# Antibody Fv design against an Arsenophonus secreted effector protein

Target, a secreted effector protein from Arsenophonus: MSLSIGKNFFIREKISIGDIKEIQKNNSPIQLTLWEKIKDFFFSTGKEKAYSCIAKLNNALTELNSIEAKKHFLTLKDLASEEYKNHFLEYCYHDNYGEKIKVFELKDNRWETIIKFDYSSDENFFSYRILDVKITNL

Starting Fv (VH and VL, each numbered sequentially): VH: EVQLVQSGAEVKKPGASVKVSCKASGYTFTSHIIHWVRQAPGQGLEWMGRIIPNDGITNYAQKFQGRVTMTRDTSISTAYMELSRLRSDDTAVYYCARGSLSYWGQGTLVTVSS VL: QSVLTQPPSVSEAPRQRVTISCSGSSSFMGFAVVHWYQQLPGKAPKLLIYYNDTRAAGVSDRFSGSKSGTSASLAISGLQSEDEADYYCAALDTNTPAYVFGGGTKLTVL

Structure prediction before any mutation:
């Protein structure tokens, strides 16, 4: 599969550092791609803060930091116009072992998921997906 | 309170290896990334790499690839950094740090001299 | 490798305000999030500001951070002799991933 297909990434535990660098070298930066999909969710007065907040969220996800990821997800929602707040989803489910999993999901104008992260309250599970990239911490 | 307590100072000869420990307390060890950062005398901070304690996955700075090994023992909440084939310019204080480098150990001086 | 550039030193009189800059390339710093650290002589670094502008717990409100484009700044107001230290910016390169430190800035209060 050619890396020129762009936004499709493999599960992190099967992707080497070299593979990650090669994929990112052939694609637009994740922050820019996310911004182009949701920039119209924000009034002009909030766009600079929203753009910065996407970088903070990406940083928190890259660090597997559920607390900071939740914070920046909710800040981004607060910046969105009322019309688009329902594109920011927060819900929970129970896994096959009965553990409660909290989920945060952002959908674009076409209602496609572009950011999703979920984690267990016992802190033993964290998973995230940005565009087509999915990373799971076991 | 979060604490990272490191092993004591070491003196090594060129060509040897050193293994520095970092014992964590006050939080769930497997839930936060551990970084290793060093500082040569009179110099700035230099990031060496990180370990995800839950699964042991590591990322190393290019400069140290092939000489550094980061490990952990989750049963005693301890991270380790081993640097091999030491040379005099590896003389530095070695720090462990948690998360977004938010909590730091006290540092471990490693002196490499003939 | 990505690089963060800081002035090697800054100085200012007591009770005045100083800023310390941190800059990098558009391809790195344009997408980065910046943290700031204080290192007192003989001590480990201490987090001051994280995620560009958020003050860490217990840090005086005399310290503030900002970021615009490829440049970030740490500001210290009401300078005190206890502020004499080395100050570092750091950012995660999310591509590698790897942390990058600036070269550090020595603050002198004259």
């Amino acid at each position: 599969m050619s890396l020129s297909i762009g936004k499709n990434f493999f599960i992190r535990e099967k992707i080497s550092i070299g593979d990650i660098k090669e994929i990112q070298k052939n694609n637009s930066p994740i922050q820019l791609t996310l911004w182009e999909k949701i920039k119209d969710f924000f009034f002009s007065t909030g766009k600079e803060k929203a753009y910065s907040c996407i970088a903070k969220l990406n940083n928190a996800l890259t660090e597997l930091n559920s607390i900071e990821a939740k914070k920046h997800f909710l800040t981004l929602k607060d910046l969105a116009s009322e019309e688009y707040k329902n594109h920011f989803l927060e819900y929970c489910y129970h896994d096959n072992y009965g553990e409660k999993i909290k989920v945060f999901e952002l959908k674009d104008n076409r209602w496609e998921t572009i950011i999703k992260f979920d984690y267990s309250s016992d802190e033993n599970f964290f998973s995230y997906r940005i565009l087509d990239v999915k990373i799971t911490n076991l | 309170e979060v604490q990272l307590v490191q092993s004591g100072a070491e003196v090594k000869k060129p060509g040897a290896s050193v293994k520095v420990s970092c014992k964590a307390s006050g939080y769930t060890f497997t839930s936060h990334i551990i970084h290793w950062v060093r500082q040569a005398p009179g110099q700035g901070l230099e990031w060496m790499g990180r370990i995800i304690p839950n699964d042991g996955i590591t990322n190393y700075a290019q400069k140290f690839q092939g000489r550094v090994t980061m490990t952990r023992d989750t049963s005693i909440s301890t991270a380790y950094m081993e640097l091999s084939r030491l040379r005099s310019d590896d003389t530095a204080v070695y720090y462990c740090a948690r998360g977004s480098l938010s909590y730091w150990g006290q540092g471990t001086l490693v002196t490499v001299s003939s | 490798q990505s690089v963060l550039t800081q002035p090697p030193s800054v100085s200012e009189a007591p009770r005045q305000r100083v800023t310390i800059s941190c800059s990098g390339s558009s391809s790195f710093m344009g997408f980065a999030v910046v943290h700031w650290y204080q290192q007192l002589p003989g001590k480990a670094p201490k987090l001051l500001i994280y995620y560009n502008d958020t003050r860490a717990a217990g840090v005086s409100d005399r310290f503030s951070g900002s970021k615009s484009g490829t440049s970030a700044s740490l500001a210290i107001s009401g300078l005190q002799s206890e502020d004499e230290a080395d100050y570092y910016c750091a950012a995660l390169d999310t591509n590698t991933p790897a942390y990058v430190f600036g070269g550090g800035t020595k603050l002198t209060v004259l």

All structures and binding effects described here were computed, not measured.

## 1. VL L92W/N95Y

This mutant was predicted to bind far more weakly than the starting design, which remained the reference. VL Leu92 had packed against target Asn59, Thr62 and Glu63, and VL Asn95 had hydrogen-bonded to target Gln24. The mutant could not be placed reliably on the target, so crowding by the larger rings was only a possible explanation.

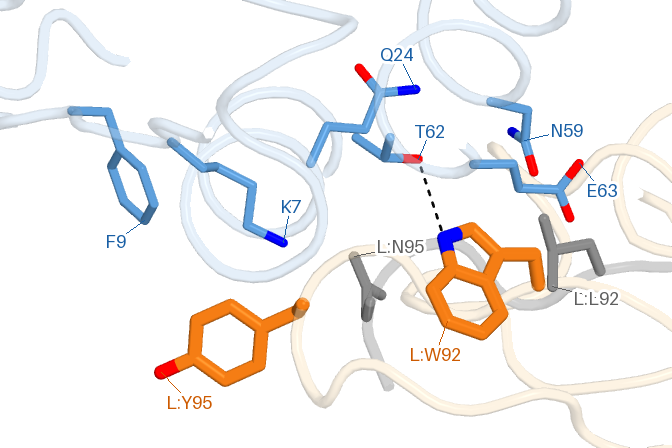
VL L92W/N95Y near target Gln24, Asn59, Thr62 and Glu63, with old side chains gray, new ones orange and target residues blue. In every panel, a dashed line is a polar contact in that particular model; the description keeps to bonds found in a majority of the models.

## 2. VL F31V/Y51S

The calculation strongly disfavored this pair. VL Phe31 had rested on target Pro29, Gln31 and Leu32. VL Tyr51 had lain against target Lys56, Asn59, Ala60, Glu68 and His72, with hydrogen bonds to Asn59, Glu63 and the Ala60 backbone. No dependable pose emerged, but the smaller side chains presumably could not cover the same surface.

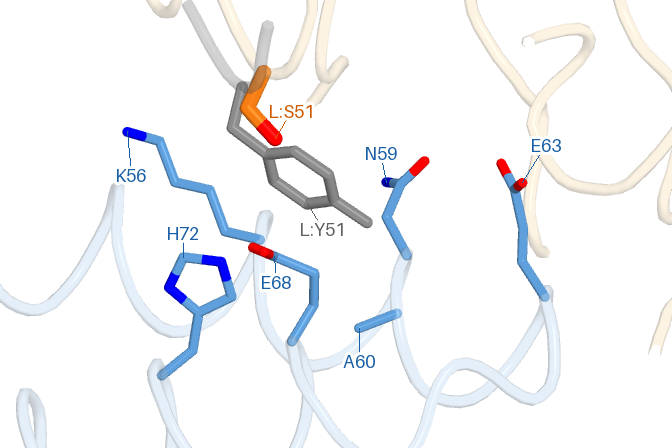
VL Y51S beside target Lys56, Asn59, Ala60, Glu63, Glu68 and His72.

## 3. VH T30S and VL V33I

Weaker binding was predicted, and both changes were dropped. VH Thr30 had grazed target Asn124, whereas serine made no lasting contact. VL Ile33 met target Ala55, Lys56 and Asn59 just as valine had. Packing was even gained elsewhere, on target Leu138 and Tyr51, so the contacts did not explain the result.

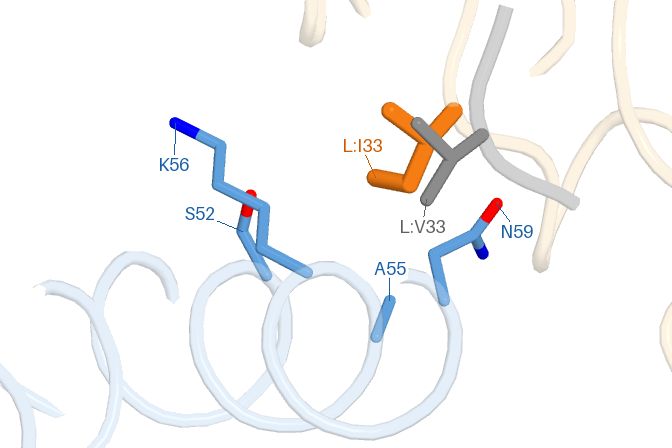
VL V33I beside target Ser52, Ala55, Lys56 and Asn59.

## 4. VH I33K/I52W

The mutant was disfavored relative to the reference. VH Lys33 kept the packing on target Glu63 and added a hydrogen bond to its backbone, while VH Trp52 still touched target Leu64. However, the binder shifted: VH Arg50 gained a salt bridge to target Glu63, but the hydrogen bonds from VH Ser31 to the target Glu123 backbone and from VH Ser100 to target Glu63 disappeared. The added bulk may have unseated the heavy chain.

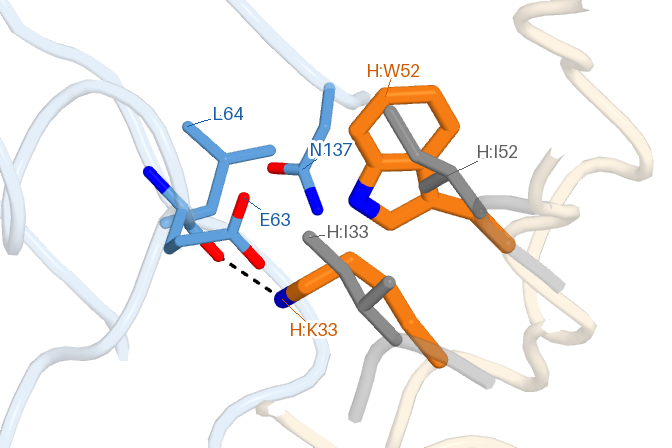
VH I33K/I52W near target Glu63, Leu64 and Asn137.

## 5. VH N54R/D55N

This mutant was predicted to bind more tightly and became the reference. The original CDR-H2 residues had only brushed the target near its C-terminus. Now VH Arg54 hydrogen-bonded to the backbone of target Asn124, VH Asn55 to that of target Thr136, and both packed against target Asn137. Arginine's reach and the replacement of a carboxylate by an amide, which can donate hydrogen bonds, could each have helped.

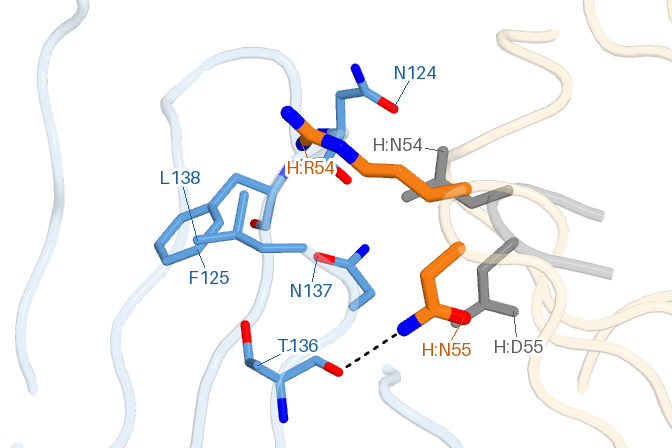
VH N54R/D55N among target Asn124, Thr136, Asn137 and Leu138.

## 6. VH S100R

The calculation disfavored this change. VH Ser100 had hydrogen-bonded to target Glu63; arginine formed a salt bridge with target Glu68 instead, and VL Tyr99 lost its packing on target Glu63. The new charge pair apparently did not make up for the contacts lost there.

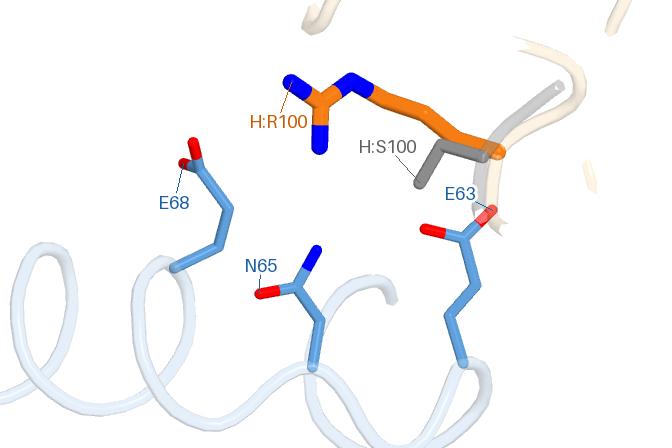
VH S100R near target Glu63, Asn65 and Glu68.

## 7. VH S31R and VL F31N

Predicted binding weakened, so the reference stood. VH Ser31 had scarcely reached the target, whereas arginine packed against target Asp122 and Glu123 and bonded to the Asp122 backbone. VL Asn31 kept target Gln31 and hydrogen-bonded to target Tyr51, but gave up phenylalanine's contacts with target Pro29 and Leu32. Uncovering that nonpolar patch may have outweighed the polar gains.

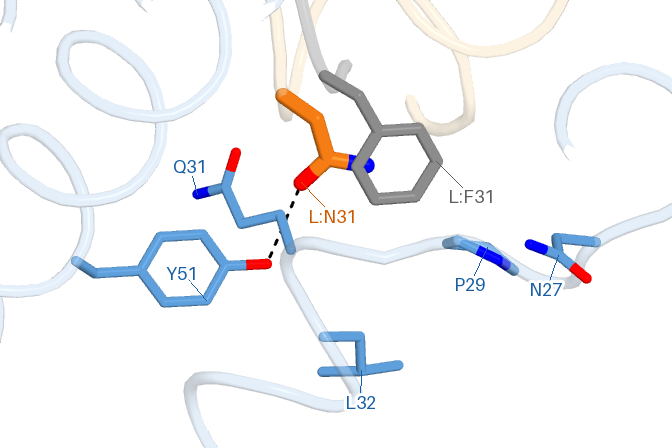
VL F31N beside target Pro29, Gln31, Leu32 and Tyr51.

## 8. VH H32R

The change was favored by the calculation and joined the reference. VH His32 had made no consistent target contact, but arginine formed a salt bridge with target Glu123, and neighboring VH Ser31 gained packing on the same residue. A long, positively charged side chain seemed well suited to this acidic loop.

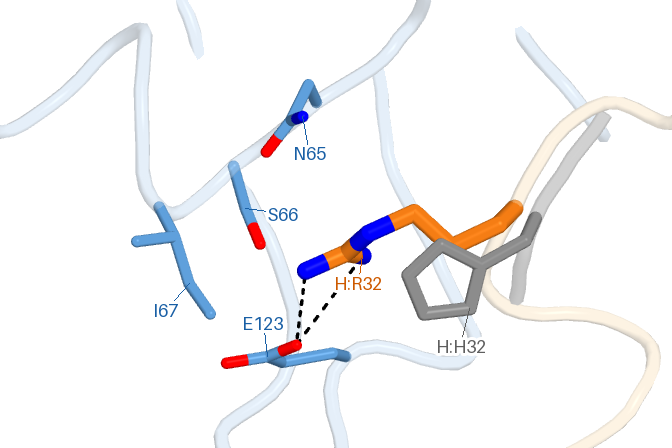
VH H32R near target Asn65, Ser66, Ile67 and Glu123.

## 9. VH N55W

This mutant was predicted to bind more weakly. Tryptophan still lay against target Asn137 but lacked asparagine's hydrogen bond to the target Thr136 backbone. Packing of VH Ile52 on target Asn137 and of VL Thr94 on target Asn58 also vanished. A compact amide probably fitted this stretch of backbone better than a bulky ring.

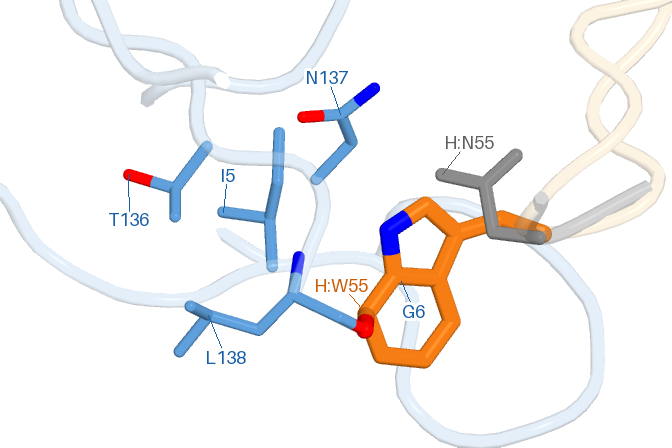
VH N55W near target Thr136, Asn137 and Leu138, with the old binder overlaid on the new pose.

## 10. VH G99S

Predicted binding was essentially unchanged, and the reference kept glycine. Serine turned a glancing contact with target Glu63 into packing, and VH Asn55 gained a hydrogen bond to the target Asn137 backbone. These additions brought no evident net benefit.

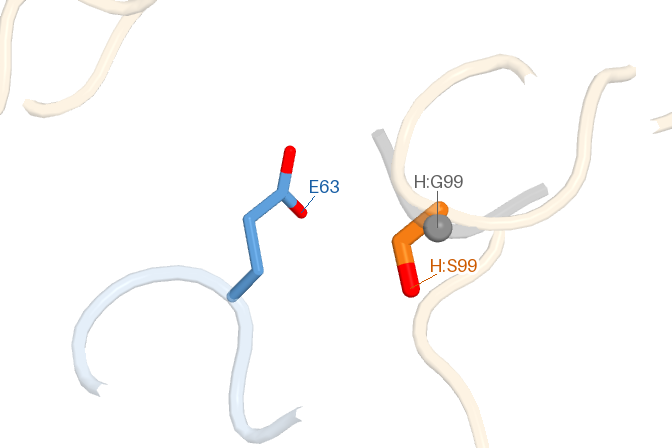
VH G99S beside target Glu63.

## 11. VH R32Y and VL Y50W

The pair was disfavored and set aside. VH Tyr32 lost the salt bridge to target Glu123 and only skimmed target Ile67. In the framework, VL Trp50 packed against target Glu68, which tyrosine had hardly reached. VH Ser31 and Asn55 gained hydrogen bonds to the target backbone, while VL Tyr51 lost its bond to target Ala60. Losing the charge pair was a likely cost, although the changes were not tested apart.

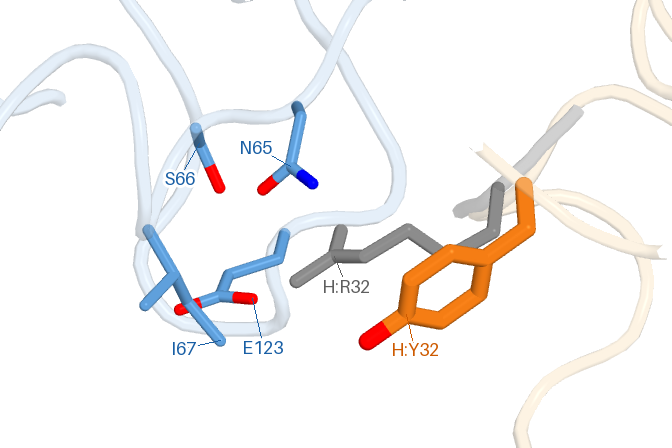
VH R32Y near target Asn65, Ser66, Ile67 and Glu123.

## 12. VL L92N

Far weaker binding was predicted for this single change. Leucine's packing across target Asn59, Thr62 and Glu63 gave way to a hydrogen bond with Thr62. Although these helix residues are polar, their carbon atoms can offer a surface for nonpolar packing, which apparently mattered much more than the new bond.

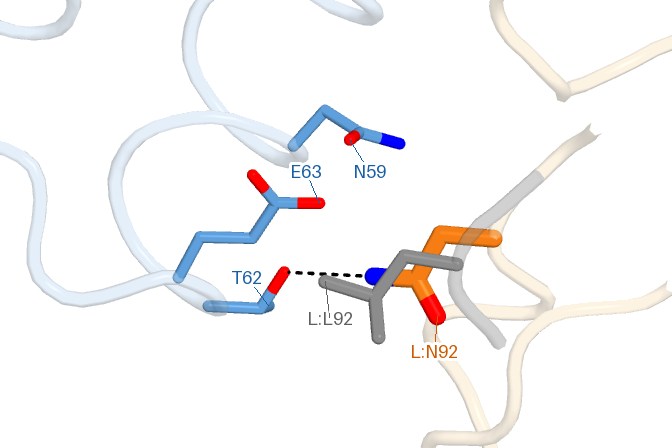
VL L92N against target Asn59, Thr62 and Glu63.

## 13. VH S100D and VL N95F

The calculation favored this mutant, making it the reference. Where VH Ser100 had bonded only to target Glu63, aspartate hydrogen-bonded to target Asn59 and Asn65. It also packed against Glu63 and bonded to it through its own backbone, despite their like charges. Elsewhere, VH Arg32, VH Asn55 and VL Tyr51 gained hydrogen bonds, and VL Pro97 lost its packing on target Thr62. Neither residue at VL 95 held a steady contact, so aspartate was the likelier contributor, though it was not tested alone.

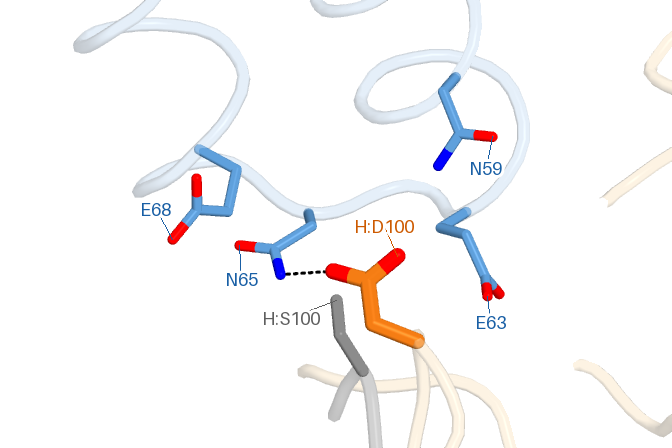
VH S100D among target Asn59, Glu63, Asn65 and Glu68.

## 14. VH R50V/R54Q

This mutant was predicted to bind much more weakly and was not kept. VH Val50 lost arginine's hydrogen bond to the target Thr62 backbone, and VH Gln54 retained target Asn137 but lost Asn124. The binder moved, breaking the bonds from VH Asn55 to target Thr136 and from VH Asp100 to target Asn59. Either arginine, or both, may have helped hold the pose.

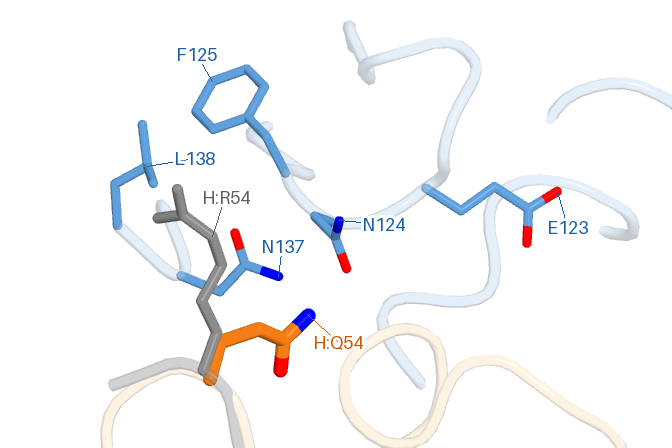
VH R54Q near target Glu123, Asn124, Asn137 and Leu138.

## The final design and what the target favors

The best design was mutant 13, which carried VH H32R/N54R/D55N/S100D and VL N95F. It was predicted to bind far more tightly than the starting design, with a confidently modelled interface.

Final sequence: VH: EVQLVQSGAEVKKPGASVKVSCKASGYTFTSRIIHWVRQAPGQGLEWMGRIIPRNGITNYAQKFQGRVTMTRDTSISTAYMELSRLRSDDTAVYYCARGDLSYWGQGTLVTVSS VL: QSVLTQPPSVSEAPRQRVTISCSGSSSFMGFAVVHWYQQLPGKAPKLLIYYNDTRAAGVSDRFSGSKSGTSASLAISGLQSEDEADYYCAALDTFTPAYVFGGGTKLTVL

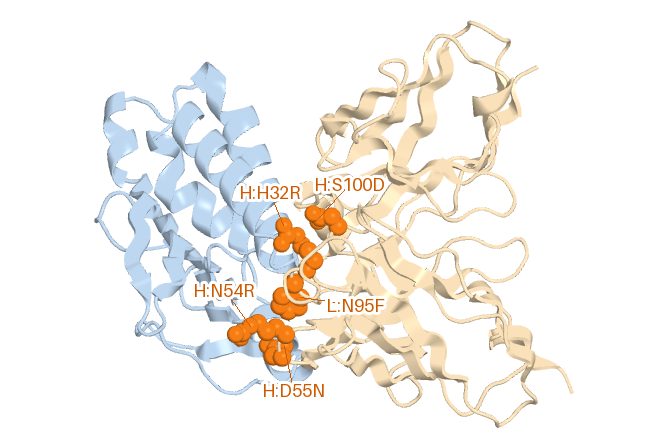
The final complex, with the target pale blue, the binder pale orange and side chains that differ from the start as orange spheres.

The predictions favored a binder that covered the target helix from Ala55 to Glu63 with nonpolar and aromatic side chains. The clearest case was VL Leu92, accompanied by VL Val33, Tyr51 and Tyr99, while VL Phe31 covered the patch around target Pro29 and VL Asp53 paired with target Lys56.

On the heavy chain, they favored polar groups with suitable reach: arginine at VH 32 for target Glu123, asparagine at VH 55 for the target's C-terminal backbone and, on the evidence of paired changes, arginines at VH 50 and 54 and aspartate at VH 100.

They disfavored asparagine at VL 92, tryptophan at VH 55 and arginine at VH 100, as well as shrinking VL Phe31 and Tyr51 together or enlarging VH Ile33 and Ile52 together. A new hydrogen bond or salt bridge generally did not pay when it displaced the contacts that carried the interface.